User: The target is the retrotransposon Copia-like N-terminal domain-containing protein from Marchantia polymorpha.

Target sequence: MGLAKMEIERFNGKGDFALWRQRMKAILVQMKISKTIDPEAKHAESITAEDKAEMNELAYSTIGLYLGDKVLREVANEKTAIGVWAKL

Starting nanobody: QVQLQESGGGLVQAGGSLRLSCAASGSTFNIIRRGWYRQAPGKEREFVAGIFTTGFTLYADSVKGRFTISRDNDTVYLQMNSLKPEDTAVYYCAALDIEPGEVVTFSIYWGQGTQVTVSS

Predicted starting complex, target first:
Amino acid sequence: MGLAKMEIERFNGKGDFALWRQRMKAILVQMKISKTIDPEAKHAESITAEDKAEMNELAYSTIGLYLGDKVLREVANEKTAIGVWAKL
Amino acid sequence: QVQLQESGGGLVQAGGSLRLSCAASGSTFNIIRRGWYRQAPGKEREFVAGIFTTGFTLYADSVKGRFTISRDNDTVYLQMNSLKPEDTAVYYCAALDIEPGEVVTFSIYWGQGTQVTVSS
Repeated sequence: MGLAKMEIERFNGKGDFALWRQRMKAILVQMKISKTIDPEAKHAESITAEDKAEMNELAYSTIGLYLGDKVLREVANEKTAIGVWAKL
Repeated sequence: QVQLQESGGGLVQAGGSLRLSCAASGSTFNIIRRGWYRQAPGKEREFVAGIFTTGFTLYADSVKGRFTISRDNDTVYLQMNSLKPEDTAVYYCAALDIEPGEVVTFSIYWGQGTQVTVSS
């Protein structure tokens, strides 16, 4: 078997935002939490509200790893993954 | 760098149980999720179960209620109950890694796989 790698520069407000966004979404898909940033997503009925909250926390913290400090400060008041995603 | 070793596969009759183990060695500081995938002959590899470092677990719909993922230090387990012939596949342990830096690296590490065969 092998190793799959994806390298992404942290977004600092400059450069190719569209490419960064596509790569960030691909990571969230691999983590099985991409629904947290899709306002039209439907979760399976077996997914509880507590599970959705945990998925949001994971997505929120993961997106933060891919933001530069200045951008991270600009979205600091956002409390949800979809909120951060939309503000970007 | 992370190395993964699976064990616990084998032959079992339908309705039976197996417990898979996956030991990790090497650097595990950046591992965010451990999990299991499976691949039946002629099919694409599919997600089975995952456990995040927070303890949060996710399951494929096809295994919910029958499989349980758990973690004890560097070892991740997949308890498989009420096995069906459709569960026959090679099961792969996986680890998702996010290494921080100006370039953030997302990596998936794979084990070599362990065969699970469920006979009717």

Advisor: All structures and outcomes here are computed predictions, not measurements.

User: Numbering each chain sequentially, what does Val103→Leu/Ser107→Asp do to the nanobody?

Advisor: Predicted binding is essentially unchanged, so the starting design stays. In the binder's CDR3, Leu103 rests against target Glu9, where valine meets Glu7. Asp107 settles against the oppositely charged target Lys5, which serine only grazes. Elsewhere, binder Thr54 loses its hydrogen bond to target Glu54, perhaps offsetting any gain.

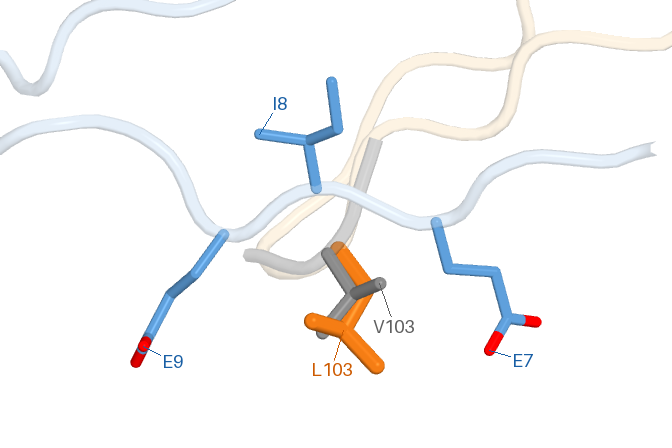
Val103→Leu, with the old side chain gray, the new one orange, and target Glu7, Ile8 and Glu9 blue. The close-ups each come from a single predicted structure, whose polar contacts are dashed; only those that persist from model to model count as bonds in the text.

User: What about Phe52→Asn/Tyr109→Lys?

Advisor: Computed binding goes down sharply. Originally, Phe52 in CDR2 lies against target Leu58, and Tyr109 in CDR3 against target Leu3. The mutant cannot be placed reliably, so its contacts are unknown, but trading two aromatic rings for polar side chains plausibly removes hydrophobic cover from those leucines.

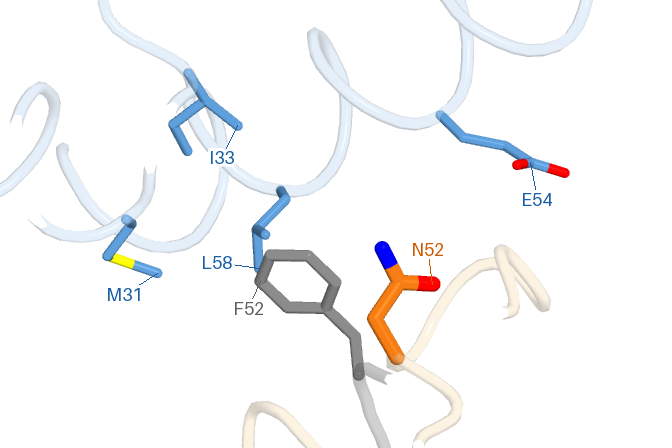
Phe52→Asn beside target Met31, Ile33, Glu54 and Leu58.

User: How does Ile108→Leu/Tyr109→Ile fare?

Advisor: It is predicted to bind far worse. In the starting design, binder Ile108 forms a backbone hydrogen bond with target Ala4, next to Tyr109's contact with target Leu3. No dependable complex emerges for the mutant. Both replacements are hydrophobic, which suggests that shape also matters at this end of CDR3.

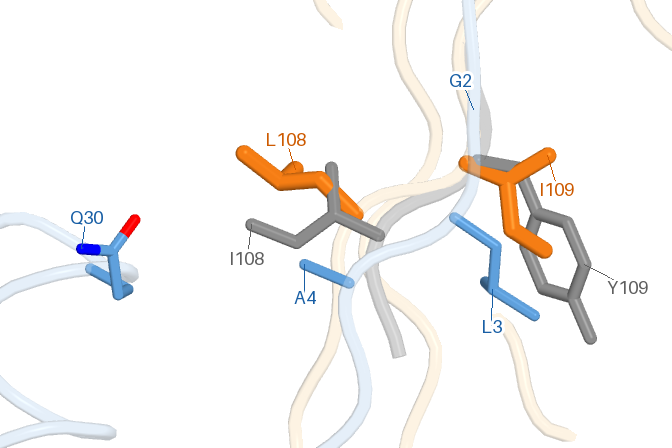
Ile108→Leu/Tyr109→Ile overlaid on the earlier pose, near target Gly2, Leu3, Ala4 and Gln30.

User: And Thr54→Ile/Tyr109→Arg?

Advisor: Predicted binding is greatly reduced, and the mutant's placement is uncertain. Isoleucine lacks the hydroxyl that lets Thr54 in CDR2 bond to target Glu54, while arginine puts a charge where tyrosine meets target Leu3. Each replacement of binder Tyr109 so far accompanies a large drop, though always with a second change.

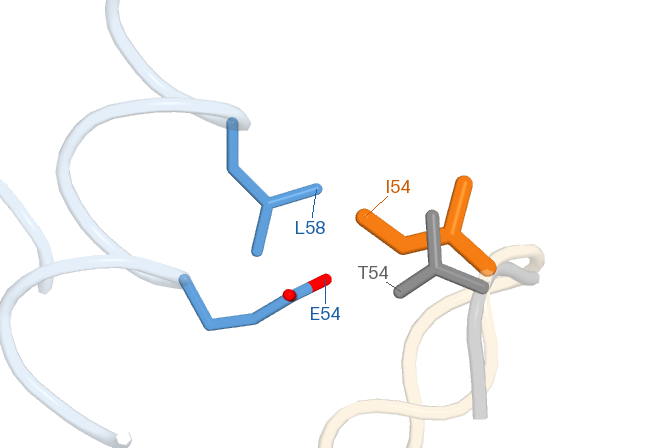
Thr54→Ile superimposed on the earlier pose, with target Glu54 and Leu58.

User: What happens with Thr54→Ile/Phe56→Tyr?

Advisor: This pair is predicted to impair binding severely, leaving no trustworthy arrangement to inspect. Binder Thr54 again gives up its hydroxyl. Phe56, also in CDR2, normally nestles against Asp51, Glu54, Met55 and Leu58 on a target helix, where tyrosine's hydroxyl may be hard to accommodate. Either change could be responsible.

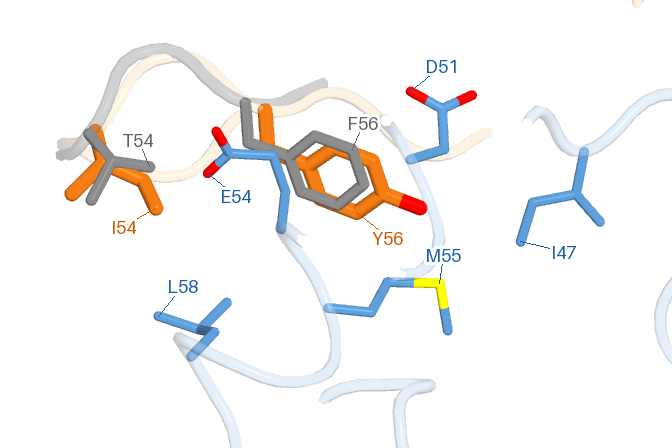
Thr54→Ile/Phe56→Tyr among target Ile47, Asp51, Glu54, Met55 and Leu58.

User: What does Arg33→Gln/Ser107→Asp give?

Advisor: Predicted binding is improved, making this the best design so far. In CDR1, Gln33 keeps arginine's hydrogen bond to the backbone of target Met31, though not its packing there. Binder Asp107 leans on target Lys5, and binder Ile108 gains contact with target Gln30. Removing a positive charge near target Lys32 and adding a negative one near Lys5 may both help, although Asp107 brings no net gain in its earlier pairing.

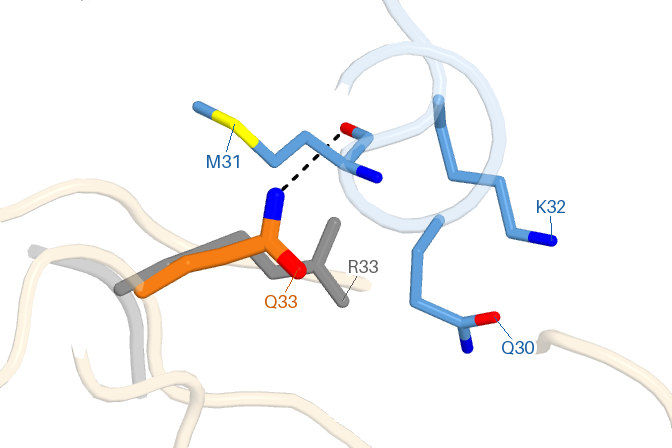
Arg33→Gln next to target Gln30, Met31 and Lys32.

User: With those two carried forward, what does Leu96→Tyr/Val104→Asn do?

Advisor: The mutant is far inferior by the score and has no reliable docking position. Beforehand, these CDR3 residues make nonpolar contacts, Leu96 with target Met31 and Val104 with target Tyr66. The valine also pairs its backbone with target Ile8. Tyrosine may be too bulky for the first site, or asparagine too polar for the second.

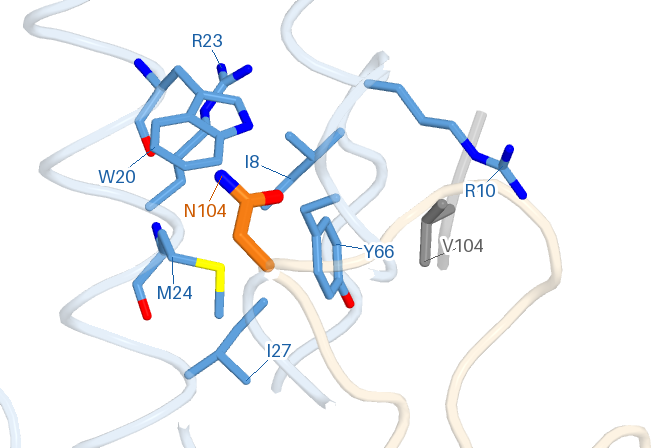
Val104→Asn laid onto the earlier pose, with target residues including Ile8, Trp20, Ile27 and Tyr66.

User: How about Ile98→Thr/Glu102→Ser?

Advisor: Computed binding goes down. In CDR3, Thr98 hydrogen-bonds to target Tyr66 in place of isoleucine's packing. Binder position 102 only skims the target around Glu9 and Arg10 with either residue. The likeliest reading is that the new polar bond does not repay the lost hydrophobic contact.

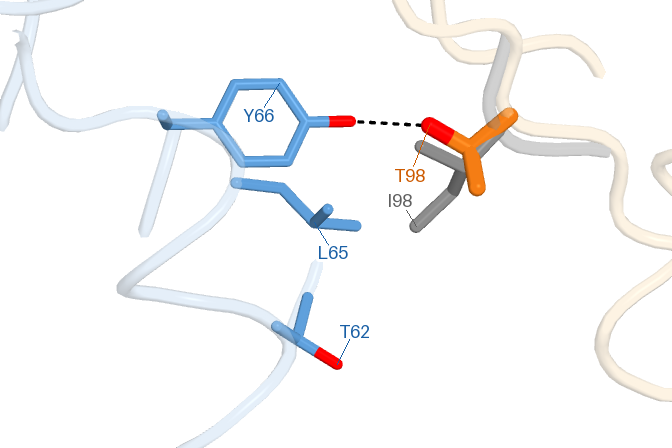
Ile98→Thr near target Thr62, Leu65 and Tyr66.

User: What is the result of Val104→His/Thr105→Glu?

Advisor: It is predicted to bind much worse, and its contacts cannot be assigned. In the best design so far, Val104 pairs with target Ile8 and touches Tyr66, while binder Thr105 sits against target Lys5 and Glu7. Histidine could crowd the valine's site, and glutamate could repel target Glu7 despite the nearby lysine.

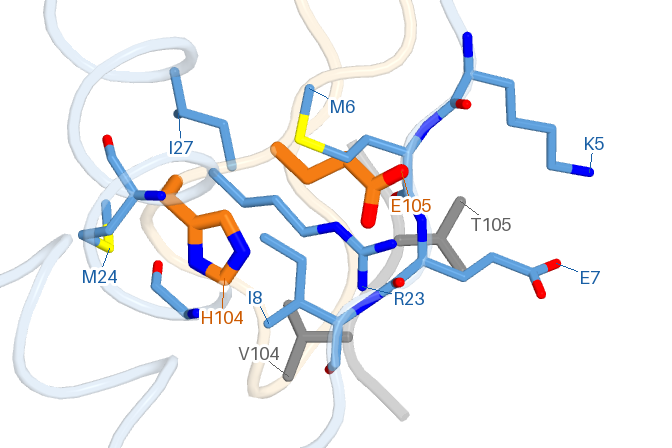
Val104→His/Thr105→Glu overlaid on the earlier pose, with target Lys5 through Ile8, Trp20 and Ile27.

User: And Leu58→Ile/Phe106→Tyr in the binder?

Advisor: Predicted binding is reduced. Ile58 in CDR2 preserves the contact with target Lys32. Tyr106 in CDR3 retains the backbone bond to target Met6 and the contacts with Ile27 and Gln30, adding packing against Leu3 and Met6. However, binder Lys64 loses its hydrogen bond to target Ser46, and binder Trp110 leaves target Met1. Those losses, or a hydroxyl in largely nonpolar surroundings, may outweigh the additions.

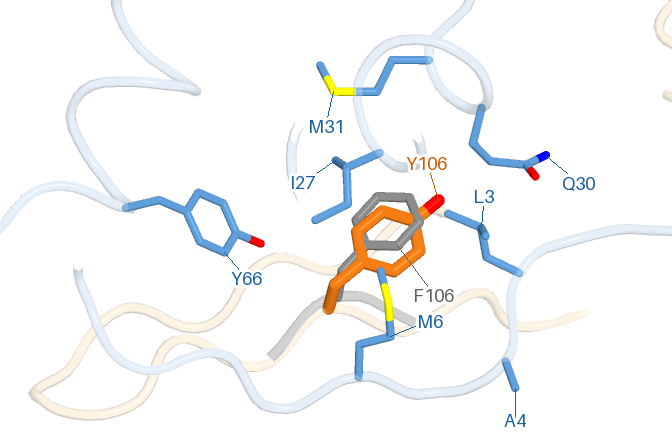
Phe106→Tyr amid target residues including Leu3, Met6, Ile27 and Gln30.

User: What comes of Thr53→Ser/Val103→Leu?

Advisor: Computed binding goes up, and both changes join the best design so far. Binder Leu103 spans target Glu7, Ile8 and Glu9, whereas valine reaches only Glu7. Position 53 in CDR2 has no consistent target contact before or after, but neighbouring Phe52 gains one with target Ile33. Leucine's reach may help, yet its earlier pairing is neutral, so Ser53 or the surrounding sequence may matter too.

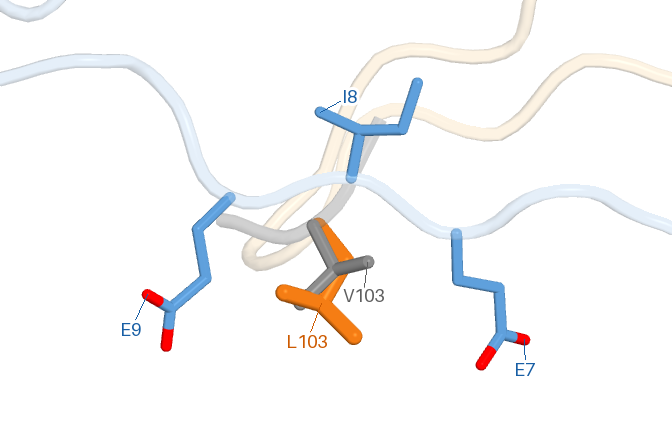
Val103→Leu alongside target Glu7, Ile8 and Glu9.

User: From there, what does Ile32→Leu/Ile108→Val do?

Advisor: These changes are predicted to impair binding greatly. Leu32 in CDR1 still touches target Met31. Binder Val108 keeps the contacts with target Leu3 and Gln30 and regains the backbone bond to Ala4 seen in the starting design. Binder Phe52 loses target Ile33, but such modest differences do not explain so large a drop.

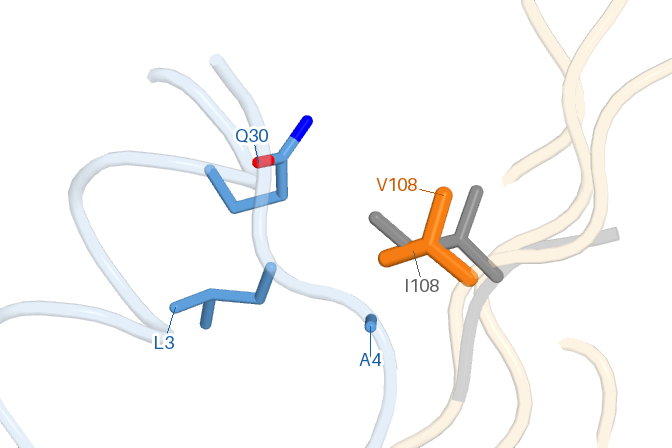
Ile108→Val beside target Leu3, Ala4 and Gln30.

User: How does Phe106→Trp/Ile108→Tyr compare?

Advisor: Predicted binding is sharply reduced, with no credible bound structure. Before the changes, binder Phe106 fits against target Met6, Ile27 and Gln30, and binder Ile108 against target Leu3 and Gln30. Enlarging both side chains probably overfills this shared patch.

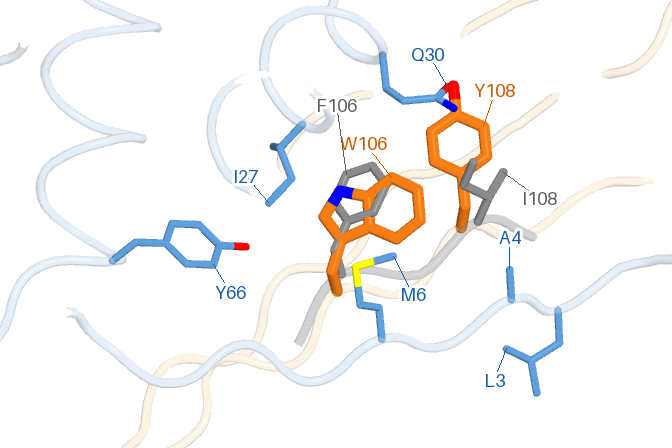
Phe106→Trp/Ile108→Tyr with target residues including Leu3, Met6, Ile27 and Gln30.

User: What about Asp97→Ser/Gly101→Met?

Advisor: This mutant is predicted to bind better and becomes the best design so far. Neither residue at binder position 97 holds a lasting target contact. Met101 keeps glycine's backbone hydrogen bond to target Arg10, and the backbone of binder Glu102 now bonds to that arginine too. Since neither new side chain shows direct packing, the benefit may come from how CDR3 is shaped.

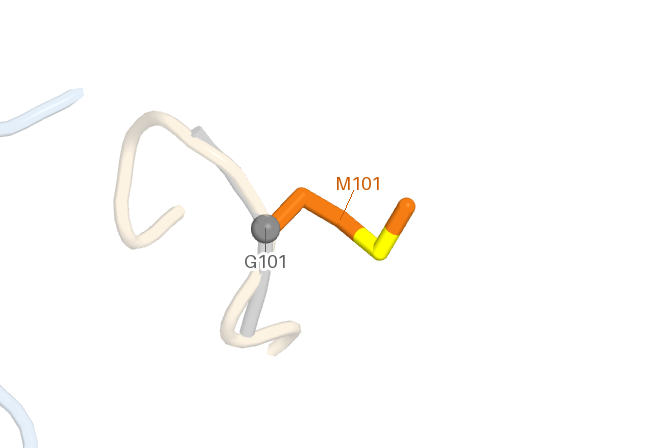
Gly101→Met, with no target residue close enough to be drawn.

User: What happens with Met101→Gly/Leu103→Val?

Advisor: Computed binding goes down steeply, so neither reversion is kept. Binder Gly101 only brushes target Arg10, and Val103 retains target Glu7 but loses Ile8 and Glu9. Binder Glu102 switches to a bond with the backbone of target Arg10. Because Ser53 and Ser97 remain, at least one of Met101 and Leu103 appears important in this design.

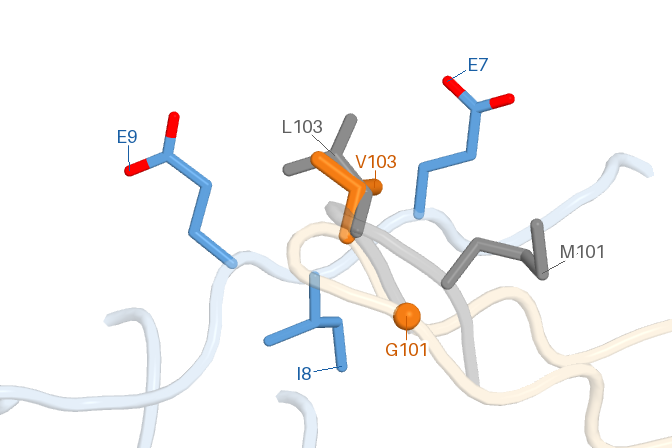
Met101→Gly/Leu103→Val near target Glu7, Ile8 and Glu9.

User: And Thr105→Ile/Asp107→Glu?

Advisor: It is inferior by the score. Binder Ile105 still meets target Lys5 and Glu7, and Glu107 still meets Lys5. Binder Ile108 gains the backbone bond to target Ala4 but loses target Gly2, while binder Phe52 slips off target Ile33. The larger side chains may shift the fit, though their own contacts reveal no cause.

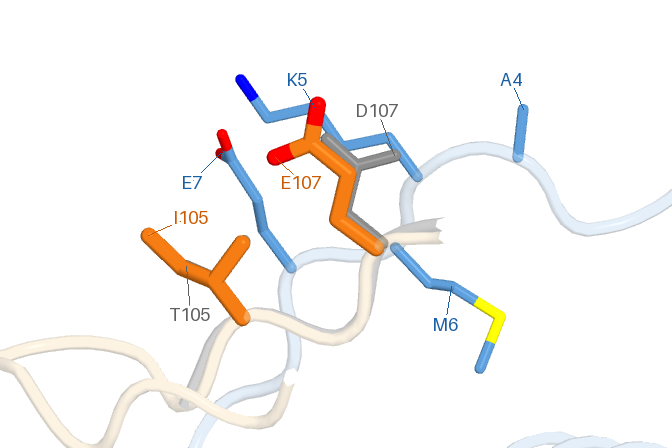
Thr105→Ile/Asp107→Glu along target Ala4, Lys5, Met6 and Glu7.

User: Which design is best overall, and what does this target want from a binder?

Advisor: The best carries Arg33→Gln/Thr53→Ser/Asp97→Ser/Gly101→Met/Val103→Leu/Ser107→Asp. It is predicted to bind far better than the starting nanobody, with moderate confidence in the modelled interface.

Final sequence: QVQLQESGGGLVQAGGSLRLSCAASGSTFNIIQRGWYRQAPGKEREFVAGIFSTGFTLYADSVKGRFTISRDNDTVYLQMNSLKPEDTAVYYCAALSIEPMELVTFDIYWGQGTQVTVSS

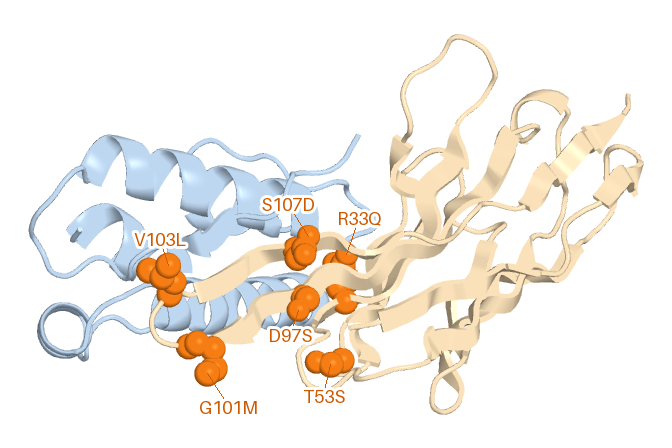
The final complex, with the target pale blue, the binder pale orange and the side chains that differ from the start as orange spheres.

The predictions favor a CDR3 that runs along the target's N-terminal strand, with binder Val104 and Phe106 pairing their backbones with target Ile8 and Met6. Closely fitting hydrophobic side chains support it: binder Ile98 and Val104 on target Tyr66, Phe106 on target Leu3 and Ile27, and Ile108 on target Leu3 and Gln30. The preferred loop also has Leu103 across target Glu7 to Glu9, a compact Thr105, an acidic Asp107 by target Lys5, and Met101 with its backbone bonded to target Arg10.

On the target's helices, the favored binder covers Met31 with aliphatic Ile32 and Leu96 and bonds to its backbone through neutral Gln33. It places aromatic Phe52 and Phe56 against target Leu58, and Thr54's hydroxyl at target Glu54.

The predictions argue against polar replacements at the binder's hydrophobic contacts, bulkier rings at 106 and 108, and replacing Thr54 or Tyr109. Even conservative swaps among leucine, isoleucine and valine can be costly. Since every mutant combines two changes, these preferences for single positions remain inferences.